The target was a Cupin 2 conserved barrel domain-containing protein from Gammaproteobacteria.

Target sequence: MNNVESFTDEAEAFAQIEGKNWHAVTLDIPAESNDFHWHDFDAVVYVTKGELMLTVEGMDGPVTCGRGTKINAAAGVVHREESTGYSAIIGFEQRPDTLTQPINKTPPAAMGK

Starting binder sequence: QPPPIAIRLSQGKVYAILILRPAIDKRTGRPIYNVTLIIFRDFDEEDRKEYPNAGPNTSRVLKMRFFKVPAEEADRVIAEFRALADEVFAAQ

Here is the predicted structure of the unmutated complex.
């Protein structure tokens, strides 16, 4: 299954998230290198500025995901991100404040440091 | 398999959540917590000027951190989270 696709603009990103009846967030992330992690829900990431390098466990990588890249962050898929800074629109199945479980579930996956 | 510790705080449009899930560090055998920390603000009128195509169910992430700590550090992490949330609430 292809985890990475294209999208045209922010309007498309918001429309797709709204069409799923998901919660959208806007995010500006400074430079970071995350450890491998997974989550038990689906999410989608639309890169709007900058780029990140995505590594998916069990697949060749990393893959450079710049502006216009849509990442399907499926439940159960172990991955990590590295970037020098990027902005994104992220769709979540639910509002973050309603989470009952942590996102980072893969020991010894590191979090951003 | 104890349940995660979840702390939820909010003021106005700002929401903060801290989740600590107990786990065992496989390399050392020591108890740890996997930690999720998120602070976000529901979009206001200024946000909607910046993102005119945003739907009604949209927020701005102010802080999002994922990390591990030794289990004995849970009280410190909770205290730091409460202080951080208070700072963000005051800046609202």
């Amino acid at each position: 299954m292809n985890n990475v696709e294209s999208f045209t603009d922010e309007a498309e990103a918001f429309a797709q998230i709204e069409g799923k009846n998901w919660h959208a967030v806007t995010l500006d992330i400074p430079a970071e290198s995350n450890d491998f992690h997974w989550h038990d829900f689906d999410a989608v990431v639309y890169v709007t500025k900058g780029e990140l390098m995505l590594t998916v466990e069990g697949m060749d990588g990393p893959v450079t995901c710049g502006r216009g890249t849509k990442i399907n962050a499926a439940a159960g898929v172990v991955h990590r991100e590295e970037s020098t800074g990027y902005s994104a629109i992220i769709g979540f199945e639910q509002r973050p404040d309603t989470l009952t479980q942590p996102i980072n579930k893969t020991p010894p996956a590191a979090m951003g440091k | 398999q104890p349940p995660p510790i979840a702390i939820r705080l909010s003021q106005g449009k700002v929401y903060a959540i801290l989740i600590l899930r107990p786990a065992i560090d496989k390399r050392t055998g020591r108890p740890i917590y996997n930690v999720t920390l998120i602070i976000f603000r529901d979009f206001d009128e200024e946000d909607r000027k910046e993102y005119p195509n945003a739907g009604p169910n949209t927020s701005r992430v102010l802080k999002m951190r994922f990390f591990k700590v030794p289990a004995e550090e849970a009280d410190r992490v909770i205290a730091e989270f409460r202080a951080l949330a208070d700072e963000v609430f005051a800046a609202q």

All structures and binding effects described here were predicted by computation, not measured.

The first variant carried S59R, in the binder's fourth strand. Ser59 had hydrogen-bonded to target His23 and paired its backbone with target Ala24 and Thr26. Against the reference, meaning the best design so far and here the starting one, S59R was predicted to give a poorer binder and was set aside. Arg59 kept the backbone pairing but exchanged the His23 bond for a salt bridge with target Asp97. The binder shifted, and its Ile19 lost contact with target Gln101 and Pro102, suggesting that the long side chain fitted only at a cost elsewhere.

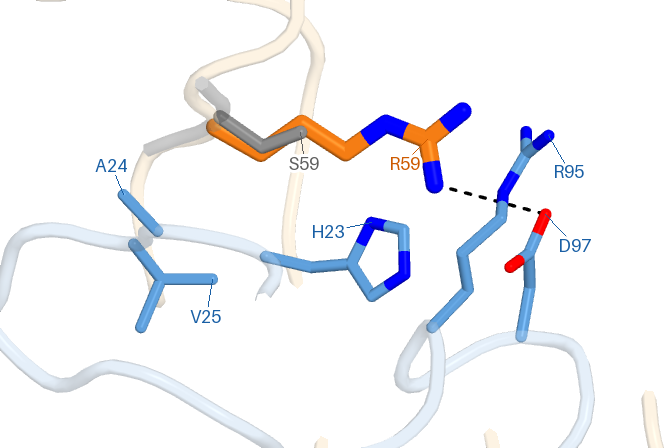
S59R is shown with the old side chain in gray, the new one in orange, and target residues including His23, Ala24 and Asp97 in blue. These views use one predicted model apiece and draw its polar contacts as dashes; the text counts only contacts that most of the models share.

S59T added a methyl group to the same serine, the partner of target His23. Following this mutation, the binder was expected to bind more weakly. Thr59 retained the hydrogen bond and packed against His23, but binder Asn57 lost its backbone pairing with target Ala24, and binder Tyr15 and Phe40 lost packing on target Asp97 and Arg95, respectively. A hydroxyl was apparently not enough when it came with a bulkier, branched side chain.

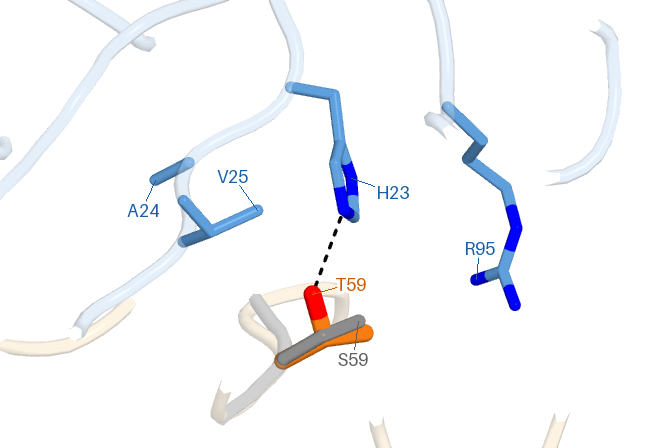
S59T is shown beside target His23, Ala24, Val25 and Arg95.

V61A shortened a fourth-strand residue that had packed against target Val25 and Leu27 and paired its backbone with Thr26. Under this mutation, the modelled interface became neither clearly stronger nor weaker, and the reference stood. Ala61 lost Val25 but kept the Leu27 contact and the backbone pairing, which seemed sufficient in this background.

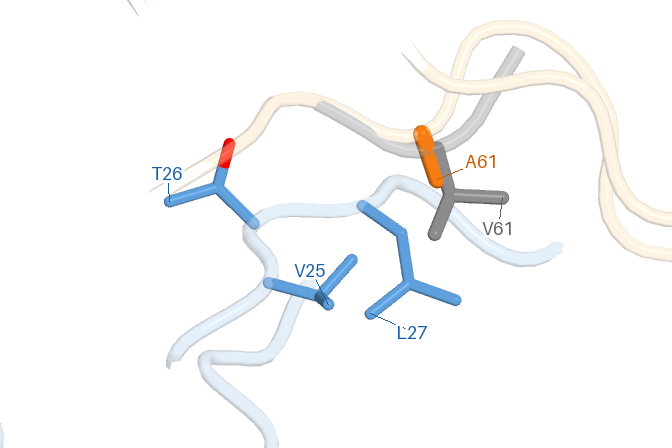
V61A is shown against target Val25, Thr26 and Leu27.

N53D placed a negative charge in a binder loop, where Asn53 had rested on Ala11 of a target helix. It was predicted to leave binding about level with the reference and was not adopted. Asp53, similar in shape to asparagine, made the same contact, and its charge found no partner.

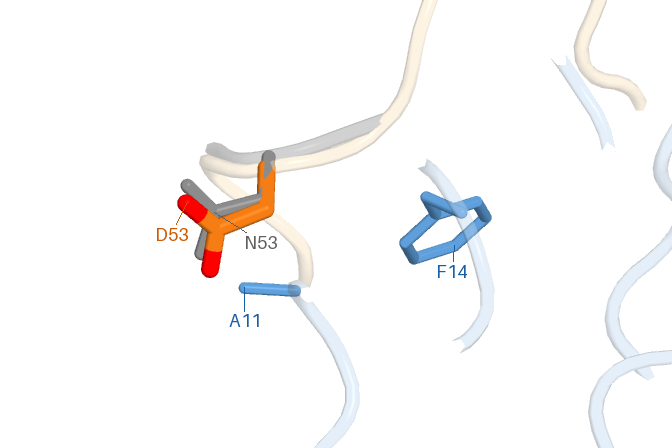
N53D is shown near target Ala11 and Phe14.

In the same loop, A54V enlarged an alanine that lay against target Phe14. The resulting variant was computed to bind more weakly, so alanine stayed. Val54 still touched Phe14, but neighbouring binder Asn53 lost its contact with target Ala11. The added bulk may have kept the loop from settling against the helix.

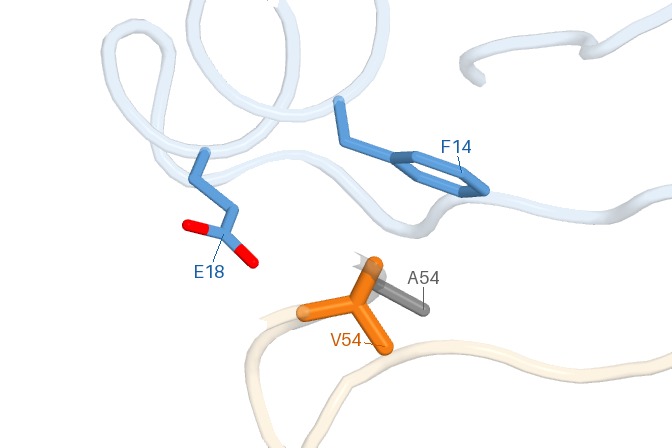
A54V is shown with target Phe14 and Glu18.

N53R replaced the loop asparagine on target Ala11 with a long, positively charged residue. The predicted strength of the interface stayed about the same, and the reference was kept. Arg53 also packed on Ala11, while binder Arg21 lost its hydrogen bond to target Gln101. With neither charge preferred, electrostatics seemed to matter little at position 53.

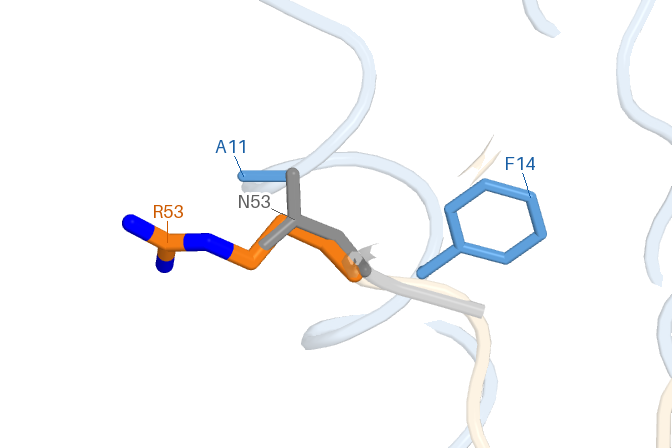
N53R is shown near target Ala11 and Phe14.

N57T altered the loop just before the fourth strand. Asn57 had hydrogen-bonded to the backbone of target Trp22, bonded to and packed against His23, and paired its backbone with Ala24. Compared with the reference, the variant was predicted to be a poorer binder. Thr57 kept only a bond from its backbone to His23. Shorter and lacking an amide, threonine probably could not reproduce the geometry of this polar network.

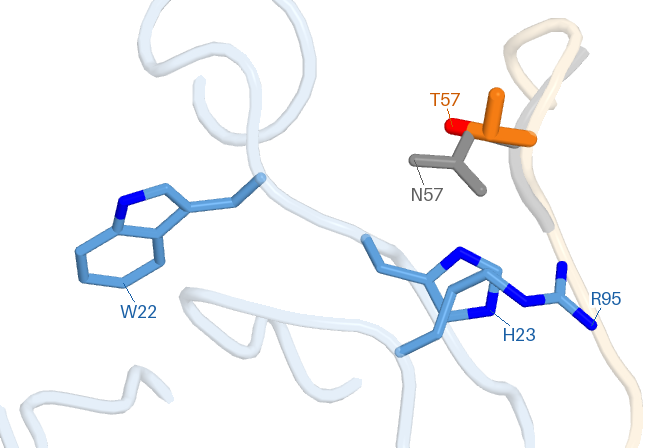
N57T is shown beside target Trp22, His23 and Arg95.

R65D reversed the charge of a fourth-strand residue that had made no lasting contact with the target. Following R65D, the binder was expected to bind about as strongly as before, and the mutation was not retained. Asp65 also stayed clear of the target, which likely explained why so large a chemical change had so little effect.

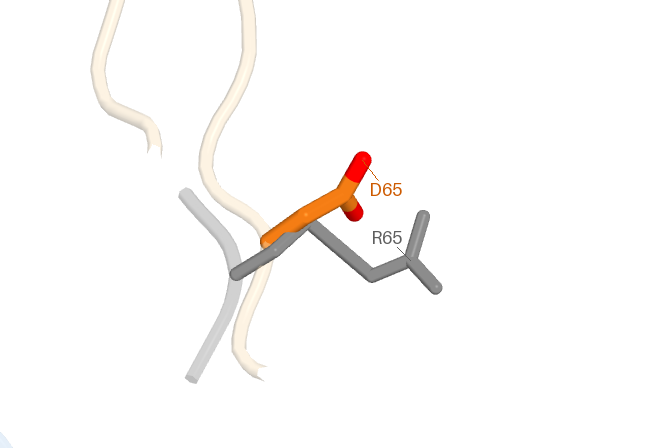
R65D is shown with no target residue near enough to be drawn.

N53G removed the loop side chain that had rested on target Ala11. Under this mutation, the computed interface neither gained nor lost appreciable strength, so the reference stood. Gly53 gave up Ala11 and only grazed target Phe14. Together with the aspartate and arginine variants, this suggested that the Ala11 contact contributed little.

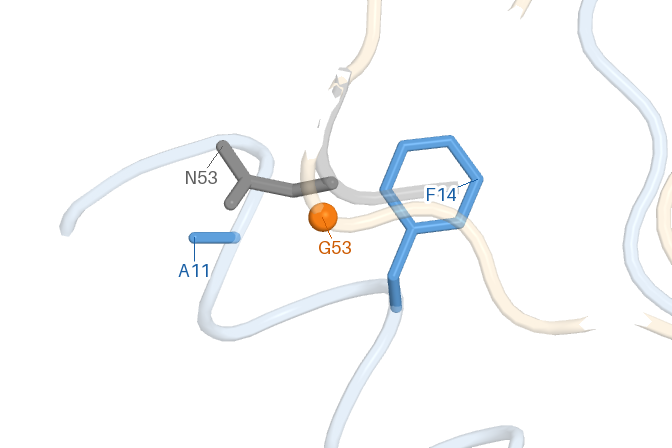
N53G is shown near target Ala11 and Phe14.

S59A deleted the hydroxyl through which binder Ser59 had bonded to target His23. Against the reference, it was predicted to yield a poorer binder. Ala59 preserved the backbone pairing, and the His23 bond was the only contact lost. Serine was kept, and the series implied that this site favored both a hydroxyl, which alanine and arginine lacked, and a compact shape, which threonine exceeded.

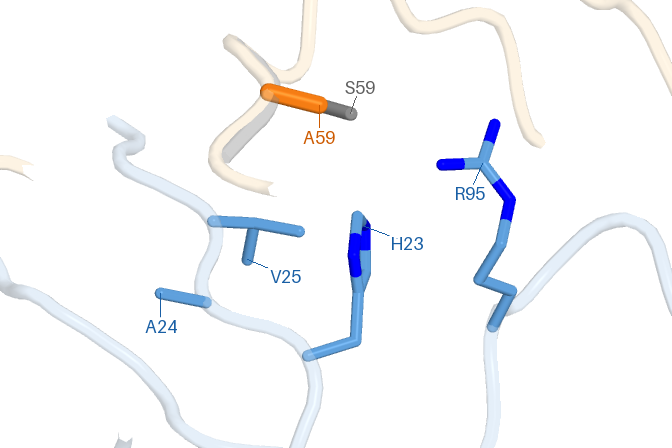
S59A is shown beside target His23, Ala24, Val25 and Arg95.

R60Y put an aromatic ring on the fourth strand, where Arg60 had only brushed target Thr26. After this mutation, the binder was computed to hold the target more weakly, and arginine stayed. Tyr60 packed against Thr26, so the contacts did not explain the decline.

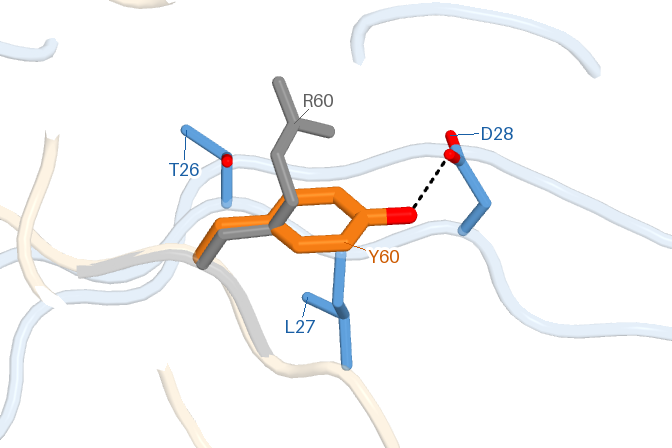
R60Y is shown with target Thr26, Leu27 and Asp28.

R21E reversed a charge on the second strand, where Arg21 had hydrogen-bonded to Gln101 and packed against Pro102 in a target loop. Under R21E, the predicted interface became stronger, and this variant became the reference. Glu21 kept the Pro102 contact and formed a salt bridge with target Lys105, while binder Lys26 gained packing on target Met111. Placing an acid rather than another positive charge near Lys105 probably outweighed the lost Gln101 bond.

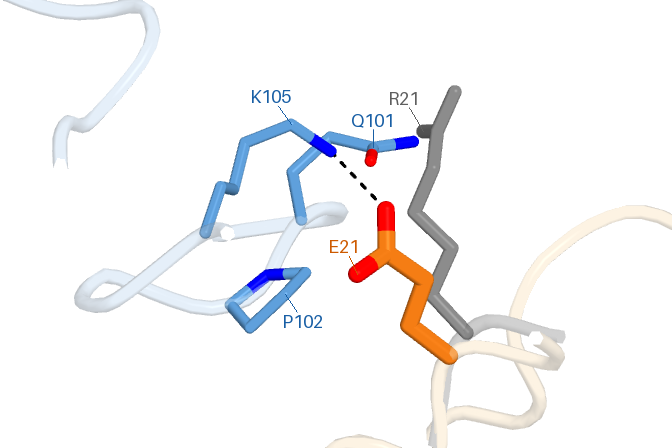
R21E is shown with target Gln101, Pro102 and Lys105.

V61A was then made in the Glu21 background, where Val61 still packed against target Val25 and Leu27. Against the new reference, it was predicted to leave binding essentially unchanged and was not carried forward. Ala61 again lost Val25 while holding Leu27 and Thr26. New contacts from binder Thr36 to target Asn104 and from binder Met64 to target Phe92 may have offset the loss.

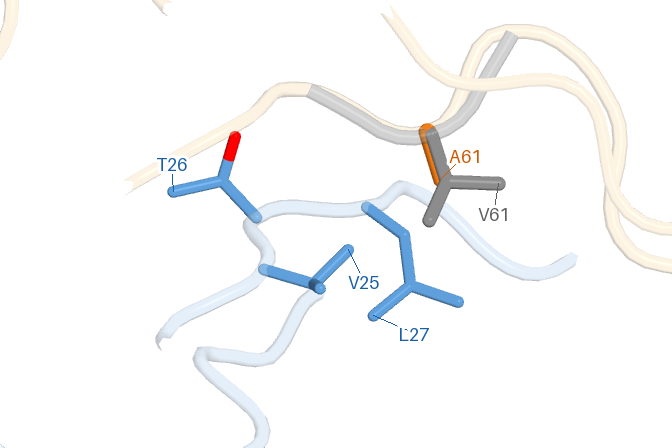
V61A in the Glu21 background is shown against target Val25, Thr26 and Leu27.

F66V trimmed a large fourth-strand side chain that had lain against target Ile103 and Asn104. Following F66V, the binder was expected to bind more strongly, and the mutation joined R21E in the reference. Val66 touched only Asn104, and binder Thr36 lost its packing on target Pro102. These losses did not account for the gain, although a smaller side chain may have let the target loop sit with less strain.

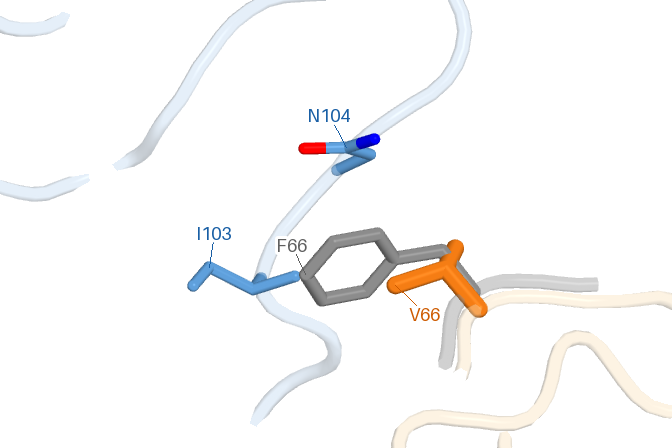
F66V is shown beside target Ile103 and Asn104.

With Glu21 and Val66 in place, V61A again shortened the valine that contacted target Val25 and Leu27. The modelled interface became weaker, and Val61 was kept. As before, Ala61 lost Val25 and retained Leu27 and the Thr26 pairing, so the local contacts did not explain the different outcome. Perhaps the strand tolerated a smaller residue at position 61 only while Phe66 was present; a neutral result in one background did not transfer to another.

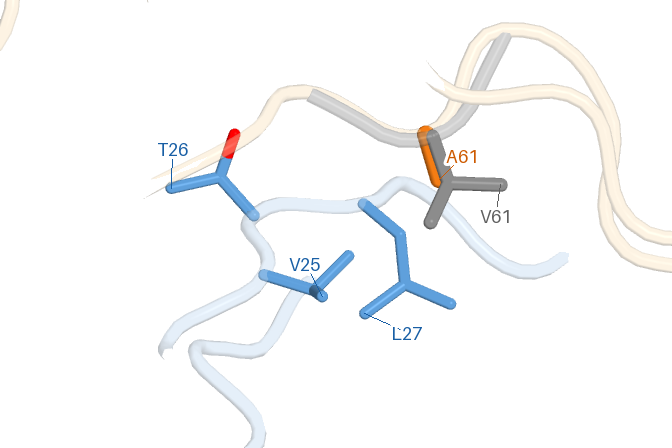
V61A in the Glu21 and Val66 background is shown against target Val25, Thr26 and Leu27.

I19D introduced an acid on the second strand, where Ile19 had packed along target Leu99, Thr100, Gln101 and Pro102. Against the reference, it was predicted to make a better binder and was carried forward with R21E and F66V. Asp19 kept Pro102 and hydrogen-bonded to the backbone of target Ile103, a role that binder Thr36 gave up. Binder Gln1, Pro4 and Ala6 gained packing on target Met111, Pro102 and Gln101, respectively. A short carboxylate is well suited to accepting a bond from a backbone amide, and here it may have seated the target loop more favorably.

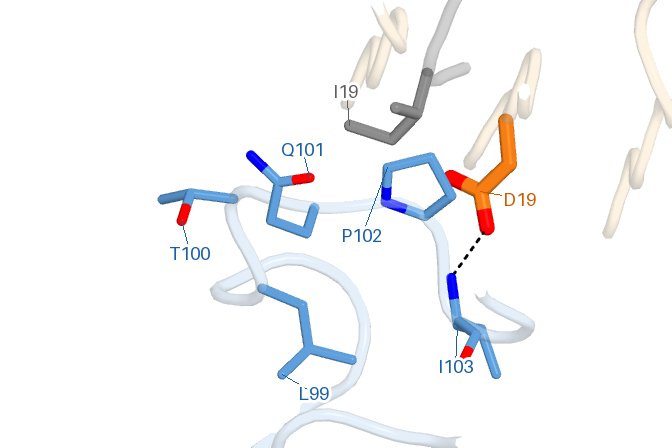
I19D is shown along the target loop from Leu99 to Ile103.

D19Y exchanged that aspartate, with its contacts to target Pro102 and Ile103, for a large aromatic residue. Following this mutation, the binder was computed to bind far more weakly, and Asp19 remained. Tyr19 packed along target Leu99 to Pro102 and bonded to the backbones of Pro96 and Leu99, but the Ile103 bond disappeared, as did the packing gained by binder Gln1, Pro4 and Ala6. The ring apparently undid the arrangement that aspartate had supported, and its own contacts did not compensate.

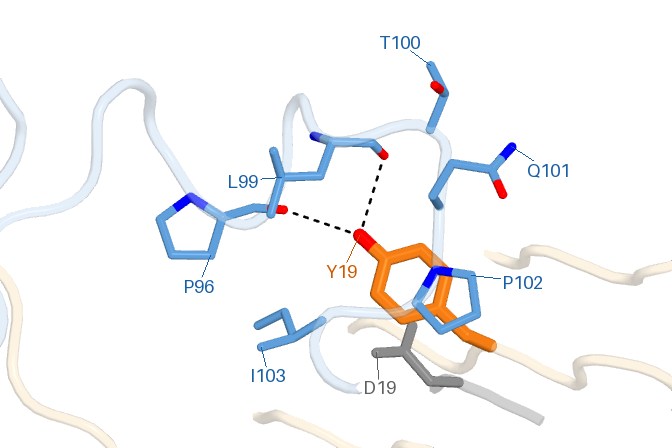
D19Y is shown with target Pro96 and the loop from Leu99 to Ile103.

L20S made a second-strand residue small and polar; Leu20 had been in only marginal contact with target Pro102. Under L20S, the predicted interface became much weaker, and leucine was retained. Ser20 hydrogen-bonded to target Gln101, but binder Ala6 and Arg8 lost contacts with that residue, and Arg8 also lost packing on target Asp97. Because side chains alternate along a strand and positions 19 and 21 faced the target, Leu20 probably pointed into the binder's core and supported the sheet from behind.

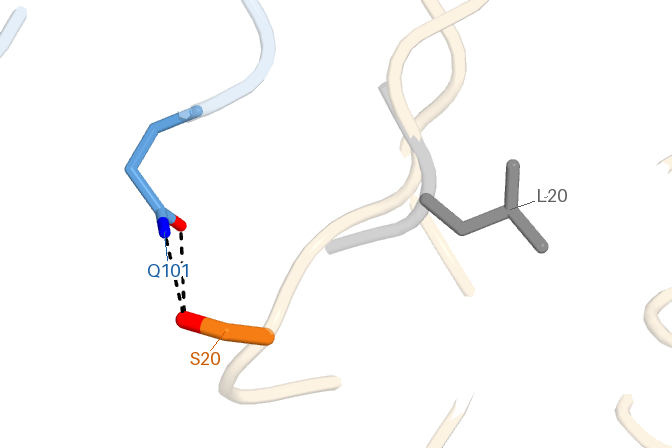
L20S is shown near target Gln101, with the old binder superimposed on the new pose.

I17V removed a methyl group from a second-strand residue that had packed against target Asp97 and Ile103. Relative to the reference, it was predicted to leave binding about the same and was not adopted. Val17 kept Asp97 but no longer reached Ile103. At target Arg95, binder Phe40 gained packing while binder Asp42 lost its salt bridge, and these changes may have roughly balanced.

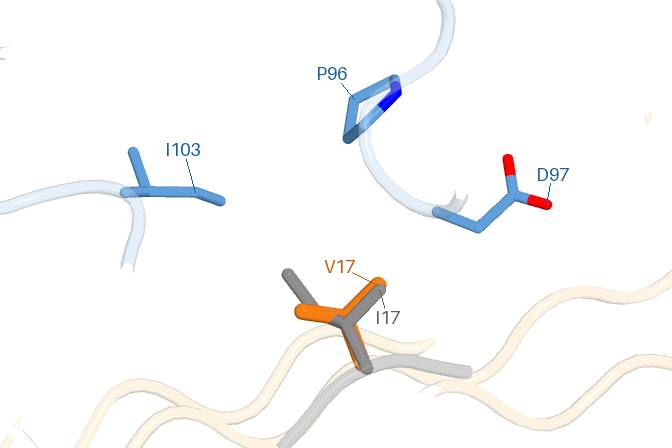
I17V is shown with target Pro96, Asp97 and Ile103.

The best design overall combined I19D, R21E and F66V. It was predicted to bind far better than the starting design, and its interface was modelled with confidence.

Final binder sequence: QPPPIAIRLSQGKVYAILDLEPAIDKRTGRPIYNVTLIIFRDFDEEDRKEYPNAGPNTSRVLKMRVFKVPAEEADRVIAEFRALADEVFAAQ

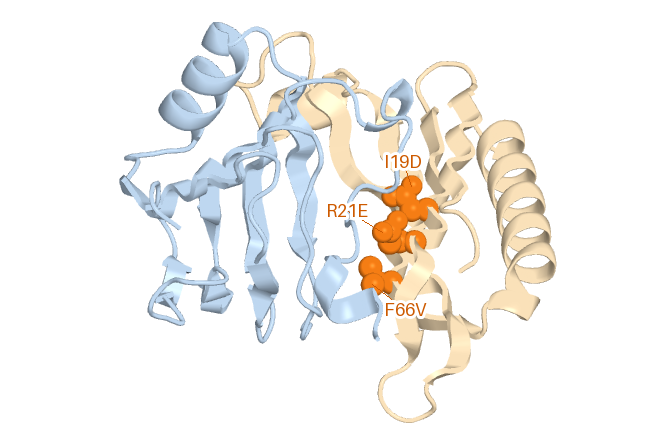
The final complex is shown with the target in pale blue, the binder in pale orange, and the side chains changed by I19D, R21E and F66V as orange spheres.

The predictions favored a binder that engaged both the target strand from His23 to Leu27 and the target segment from Arg95 to Thr106. Along the strand, they favored backbone pairing supported by precisely sized polar side chains, binder Asn57 and Ser59, around target His23, with valine at binder position 61 once Val66 was present. Against target Phe14, alanine suited binder position 54 better than valine. Along the other segment, they favored acids on the binder, Asp19 for the backbone of target Ile103 and Glu21 for target Lys105, together with valine rather than phenylalanine at position 66.

Binder positions 53 and 65 tolerated the changes tried, and position 17 accepted isoleucine or valine. The predictions argued against enlarging Ser59 or removing its hydroxyl, against threonine at 57 and tyrosine at 60, and most strongly against a bulky aromatic residue at 19 or a small polar one in place of Leu20.